Q: What is the target?

A: It is a bacterial glutaredoxin, a small redox protein, paired here with a nanobody.

Q: These are the sequences.

Target: MINNNSAIIVYSTSWCGPCASAKRLLKEKGFSFDEVDIEENGMTREDLYEKTGGRTVPQIVVDGKTIGGYNNLLELESDGMLIV

Starting nanobody: QVQLQESGGGLVQAGGSLRLSCAASGRTFSRYDFGWFRQAPGKEREFVAAIYAGGGSTKYVDSVKGRFTISRDNSKNTVYLEMNSLKPEDTAVYYCGAMSPTKINIYRPKEYDYWGQGTQVTVSS

This is the structural model for those sequences.
């Protein structure tokens, strides 16, 4: 369950469509989150893997646990797990 | 704004064990990667171990591999360093550092945004 007290980080790039979709969903639901643009920060895909456990963007980390990408966020929404 | 406080240091005989704790205050412990560093008198602060936030991956300096274990408990806002088979050369002040999600190089002290005040570990022969 993800709520308004959850610490959410989205690892992304500026050109990534699913990243934009994930951020839009979170914003529309009223969540706050941090964005980490991996290209702006000089982060390689291996650096991303070390930080999150995944090599693709987006990587969504909630309270220090990676839930995955946009499809994973959609599954949580459809299951009623995104509660503001 | 994270405040860090190390504890668990002390005097121990060679071959002994200690468990260090790094208690964090502040609202976003789970966002940070954490590292343990140590500094012996007259030496520079050196990397010991680190743990990443999201995937839980860990890294160690070669001299402590197999002897030290870093872990974190997000529910207690605490990072641990379990130290076994201690040697006199492990004697140092041990510092806990927190690295923001935008930072990359866990081996560099300058990448860490917040530091505790340190806890002394002394290993007698």
């Amino acid at each position: 369950m993800i709520n308004n007290n959850s610490a959410i980080i989205v690892y992304s790039t500026s050109w990534c469509g699913p990243c934009a979709s994930a951020k839009r969903l979170l914003k529309e639901k009223g969540f706050s989150f941090d964005e980490v643009d991996i290209e702006e920060n000089g982060m390689t895909r291996e650096d991303l893997y070390e930080k999150t456990g995944g090599r693709t963007v987006p990587q969504i980390v909630v309270d220090g646990k990676t839930i995955g990408g946009y499809n994973n966020l959609l599954e949580l929404e459809s299951d009623g797990m995104l509660i503001v | 704004q994270v405040q860090l406080q190390e504890s668990g240091g002390g005097l121990v005989q060679a071959g002994g064990s200690l468990r260090l704790s790094c208690a964090a205050s502040g609202r976003t412990f789970s966002r940070y990667d954490f590292g343990w560093f140590r500094q012996a008198p007259g030496k520079e602060r050196e990397f010991v171990a680190a743990i990443y936030a999201g995937g839980g991956s860990t890294k160690y300096v070669d001299s402590v591999k197999g002897r030290f274990t870093i872990s974190r408990d997000n529910s207690k806002n605490t990072v641990y360093l379990e130290m076994n088979s201690l040697k006199p050369e492990d004697t140092a002040v041990y510092y806990c550092g927190a690295m923001s999600p935008t930072k990359i190089n866990i081996y560099r002290p300058k990448e860490y945004d917040y530091w505790g005040q340190g806890t002394q570990v002394t290993v007698s022969s």

Where is the site?

A: It spans target strands (I9, D34, V36, V61), a helical patch (D47, E50, K51) and nearby loops. Numbering runs sequentially along each chain, without an antibody scheme. All structures here are computed, and every verdict on binding comes from prediction rather than measurement.

Q: What does the nanobody edit R to K at position 31, in CDR1, do?

A: It is predicted to be beneficial. Lysine keeps arginine's salt bridge to target D34 and its packing on I9, and also reaches A7. The slimmer tip may fit this nonpolar patch better. This mutant becomes the parent sequence.

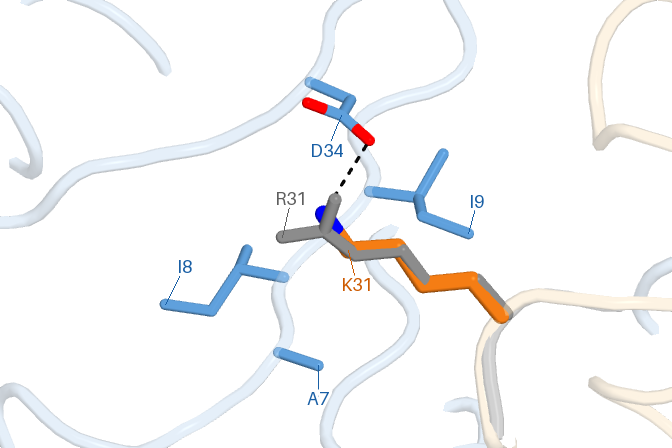
R to K at position 31 beside target A7, I9 and D34, with the old side chain gray, the new orange and target residues blue. These views use one predicted model apiece and draw its polar contacts as dashes; the text goes by what most predictions agree on, which may be fewer bonds.

Q: And Y to E at position 52, in CDR2?

A: The modelled interaction gets much weaker. Tyrosine lies against target E50 and K51, whereas the mutant cannot be placed with confidence. Losing the ring and bringing a negative charge near E50 are plausible causes.

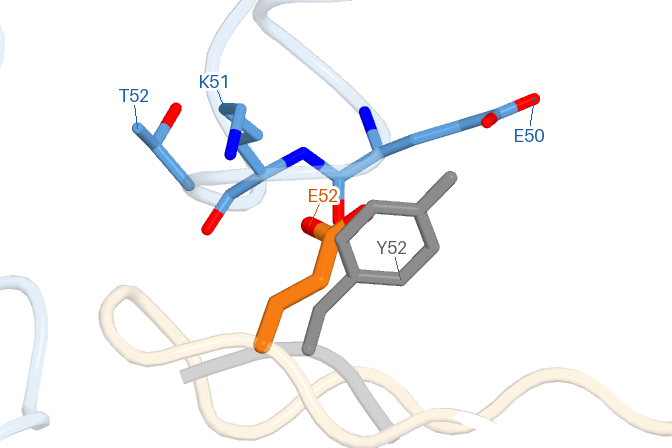
Y to E at position 52, near target E50 and K51.

Q: What about S to N at position 30 with N to S at position 105?

A: The pair is predicted to be deleterious. CDR1 residue 30 rests on target D63 either way, and CDR3 residue 105 has no consistent target contact in either form. Binder G54 even gains a backbone hydrogen bond with target T66, so the contacts leave this unexplained.

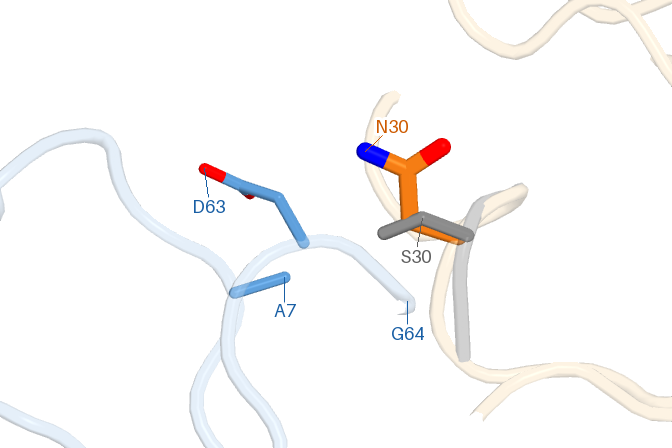
S to N at position 30, near target D63.

Q: How does Y to A at position 52 fare with I to P at position 104?

A: The modelled interaction weakens sharply. Alanine keeps target K51 but loses E50, and proline in CDR3 keeps M43 and D47 but loses G42. Hydrogen bonds rearrange, and the one from binder P101 to target K51 disappears. Reduced packing at either position could be responsible.

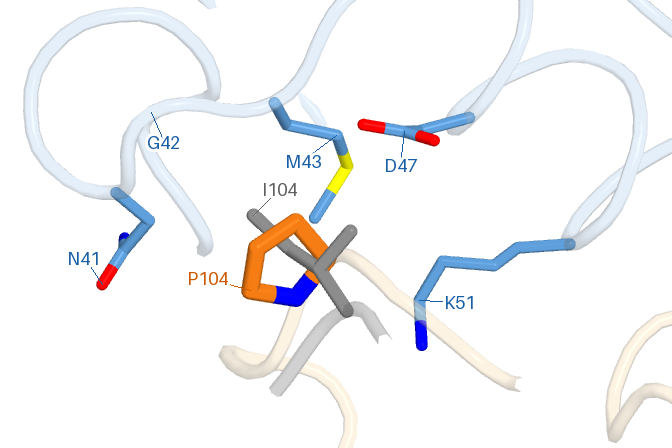
I to P at position 104, near target G42, M43 and D47.

Q: Take G to A at position 54 with S to R at position 57.

A: Together they are predicted to be beneficial. Alanine trades glycine's backbone hydrogen bonds to target K51 and T66 for packing on V61, a natural partner for a methyl group. Arginine bonds to the backbone of target E50, which serine also hydrogen-bonds, and binder G55 gains a backbone bond to target G64. Neither edit can be credited alone, and both join the parent sequence.

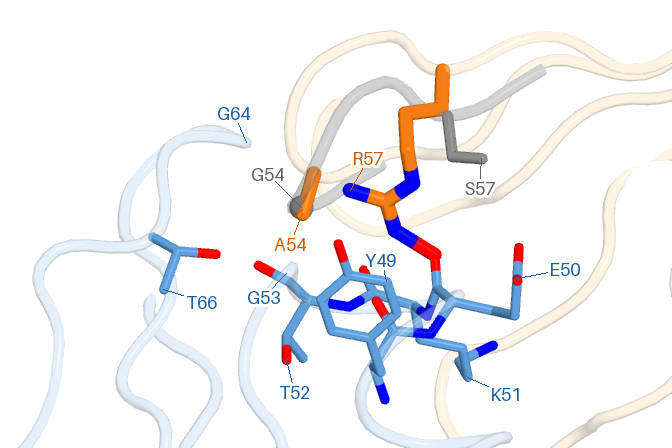
G to A at position 54 and S to R at position 57, near target E50, K51 and T66.

Q: What happens with I to E at position 104?

A: It is predicted to be strongly deleterious. Isoleucine sits on target M43 and D47. Glutamate loses M43 and brings its negative charge close to D47, probably replacing hydrophobic packing with repulsion.

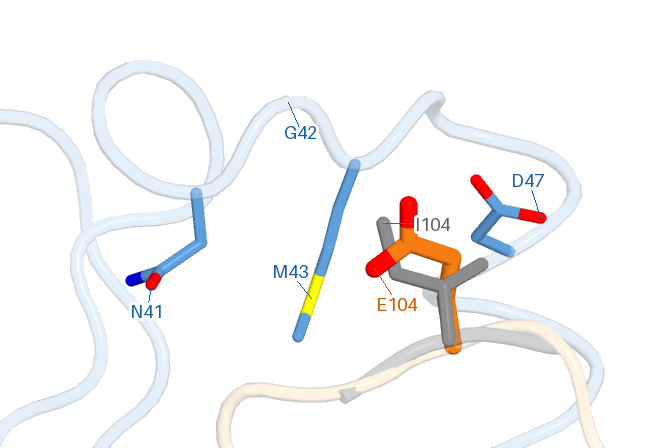
I to E at position 104, near target M43 and D47.

Q: And Y to H at position 52 with A to G at position 54?

A: The modelled interaction becomes far weaker. Histidine still lies on target E50 and K51, adding a hydrogen bond to E50's backbone. Glycine regains its bond to K51 but leaves V61. Polar contacts may not compensate for the smaller ring and missing methyl.

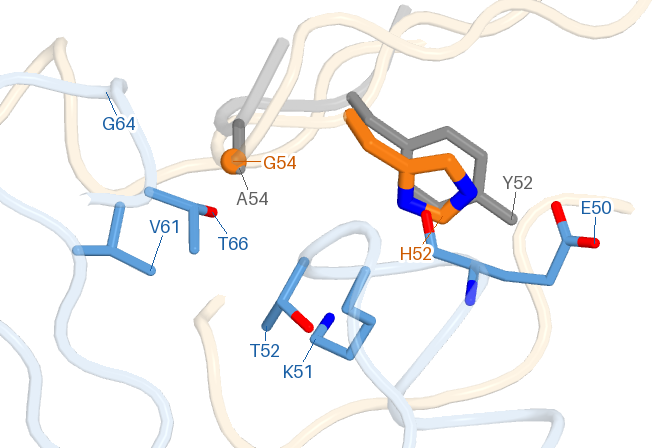
Y to H at position 52 and A to G at position 54, near target E50, K51 and V61.

Q: What of R to N at position 57 with I to L at position 104?

A: This mutant is predicted to be highly deleterious. The shorter asparagine only grazes target E50, losing arginine's hydrogen bond, while leucine keeps M43 but loses D47. Binder G55 also loses its bond to target G64. Reach at 57 or shape at 104 could matter.

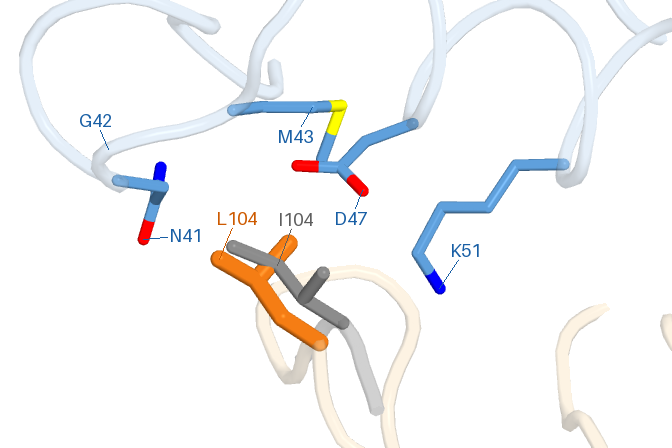
I to L at position 104, near target M43 and D47.

Q: How about A to L at position 53 with G to S at position 55?

A: The modelled interaction gets stronger. Leucine, like alanine, only brushes target G64. Serine exchanges glycine's bond to G64 for hydrogen bonds with the backbone of target E50 and K51, and rests on T52. Binder R57 also settles against target Y49. The contacts suggest serine matters more, though it is not tested alone. The parent sequence takes both edits.

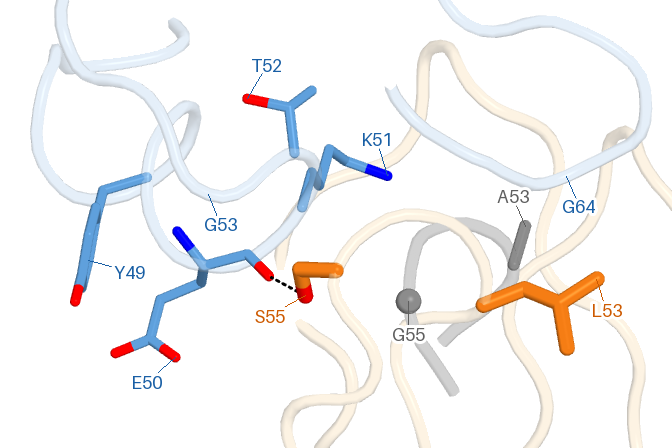
A to L at position 53 and G to S at position 55, near target E50, K51, T52 and G64.

Q: What does I to V at position 104 do?

A: It is predicted to be neutral. Valine loses target G42 but keeps M43 and D47. It shares isoleucine's branching near the backbone, which may preserve the fit. The parent sequence keeps isoleucine.

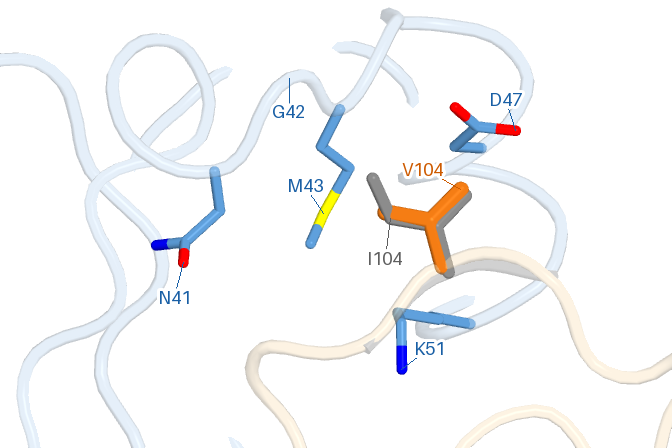
I to V at position 104, near target G42, M43 and D47.

Q: And L to W at position 53 with K to R at position 103?

A: The modelled interaction gets weaker. Tryptophan spreads across target A7, I9, V61, D63 and G64, far beyond leucine's light touch, but binder S30 loses target D63. Residue 103 keeps its backbone bond to target K51. The ring may crowd CDR1, although arginine could also contribute.

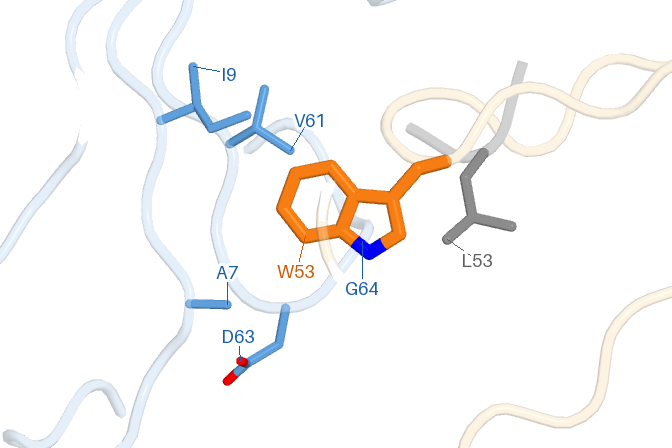
L to W at position 53, near target I9, V61 and D63.

Q: What about S to G at position 100, in CDR3?

A: The modelled interaction is essentially unchanged. Both residues make only glancing contact with target K51, so the hydroxyl seems dispensable. The parent sequence stays as it is.

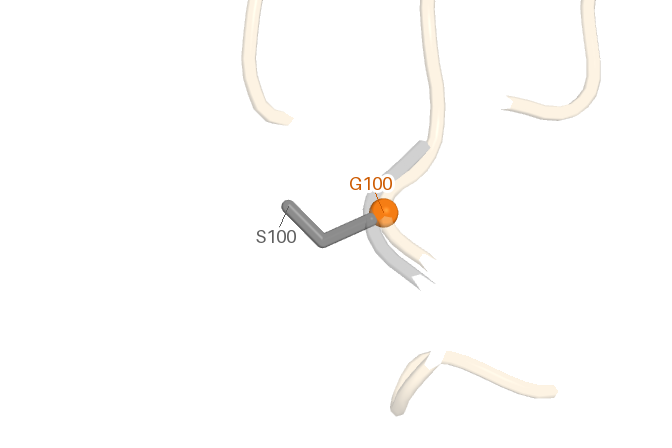
S to G at position 100, with no target residue close enough to draw.

Q: How does P to W at position 101 fare?

A: It is predicted to be deleterious. Tryptophan retains proline's packing on target I9 and V36 and its backbone bond to K51, and adds D34. However, binder T102 loses target V36. Proline's compact, rigid ring may seat the loop better.

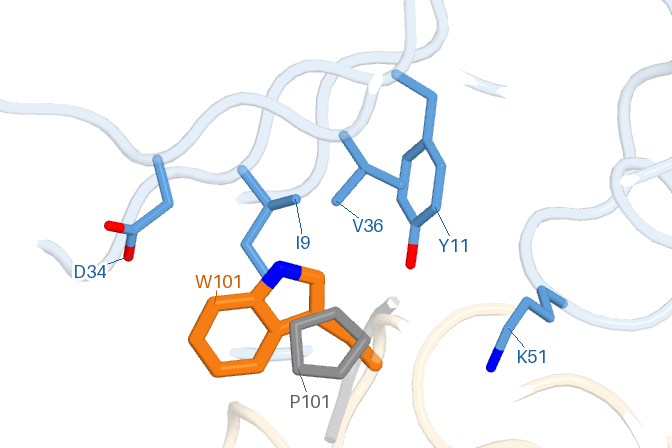
P to W at position 101, near target I9, D34 and V36.

Q: Consider Y to I at position 52 with R to Y at position 57.

A: A large weakening of the modelled interaction follows. Isoleucine still contacts target E50 and K51. Tyrosine at 57 touches E50 but lacks the salt bridge arginine now makes there, and loses Y49. Binder K59's salt bridge to target E50 and binder S55's bond to target K51 also vanish. Either edit could unsettle this network.

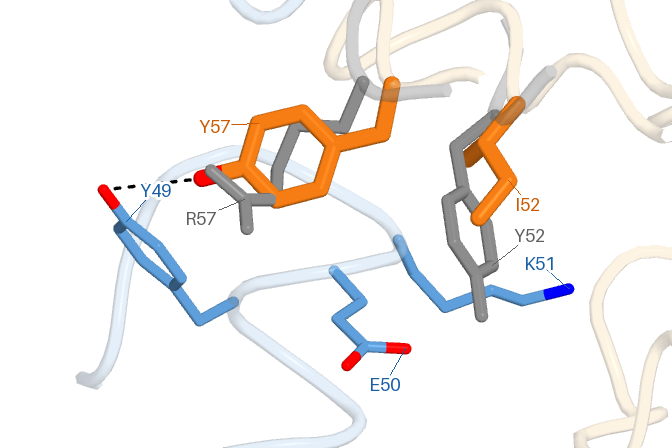
Y to I at position 52 and R to Y at position 57, near target Y49, E50 and K51.

Q: And A to D at position 54 with P to V at position 101?

A: They are predicted to be severely deleterious. Aspartate stays on target V61 and hydrogen-bonds to Y11, but a charge may be costly in this hydrophobic spot. Valine keeps the backbone bond to target K51 yet loses I9 and V36. Binder K31 also lifts off target A7 and I9, and binder T102 off target N41.

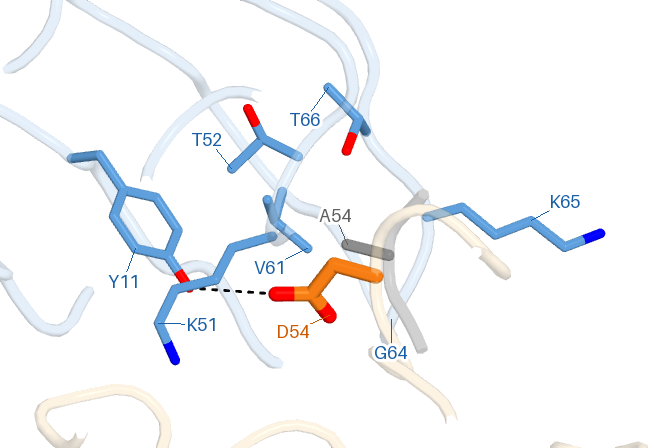
A to D at position 54, near target Y11 and V61.

Q: What does K to R at position 31 do with S to Q at position 55?

A: The modelled interaction weakens. Arginine keeps the salt bridge to target D34 but loses I9, consistent with the earlier preference for lysine. Glutamine bonds to target T52's backbone and touches G53, giving up serine's bonds to E50 and K51, perhaps because it is too long.

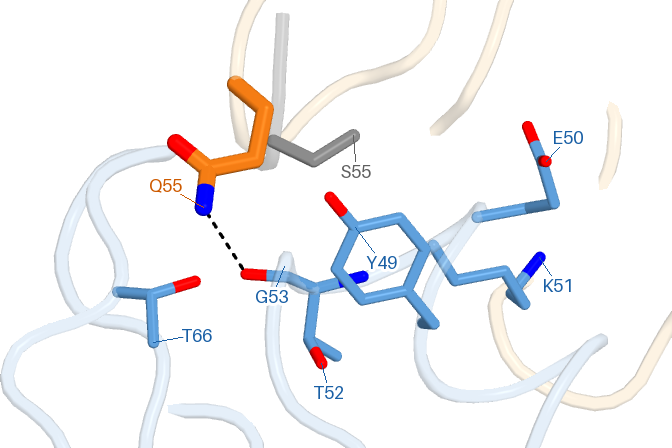
S to Q at position 55, near target E50, K51, T52 and G53.

Q: Which design comes out best overall?

A: It is the parent sequence carrying K31, L53, A54, S55 and R57. Its modelled interaction is much stronger than the starting nanobody's, and its interface is predicted with confidence.

Final nanobody: QVQLQESGGGLVQAGGSLRLSCAASGRTFSKYDFGWFRQAPGKEREFVAAIYLASGRTKYVDSVKGRFTISRDNSKNTVYLEMNSLKPEDTAVYYCGAMSPTKINIYRPKEYDYWGQGTQVTVSS

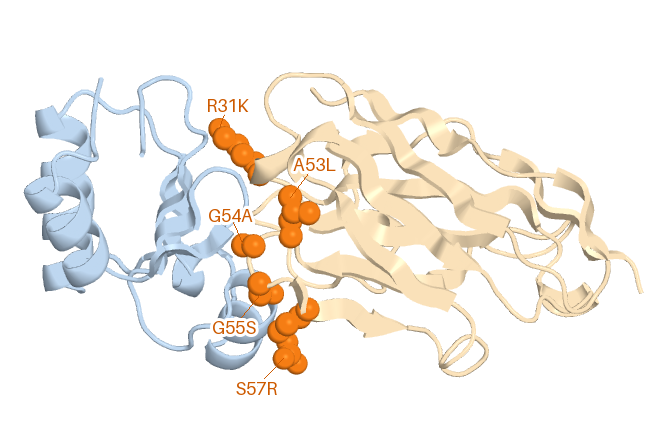
The final complex, with the target pale blue, the binder pale orange and side chains that differ from the start as orange spheres.

Q: What does this target want from a binder?

A: The predictions favor surrounding target E50 and K51. Binder R57 and K59 supply positive charge for E50, binder D33 pairs with K51, and a small serine at 55 bonds to their backbone. Binder Y52 lies across both, and every mutant replacing it fares much worse, though most carry another edit.

On the target's strands, the predictions favor compact packing from the binder: lysine at 31 beside I9 and D34, alanine at 54 on V61, and proline at 101 on I9 and V36. Binder position 104 suits isoleucine or valine against target M43 and D47.

They disfavor negative charge at binder positions 52 and 104, and tryptophan at 101. Aspartate at 54 and tryptophan at 53 are suspect, but appear only in paired edits. Extra contacts do not ensure stronger predicted binding, especially when neighbouring residues lose theirs.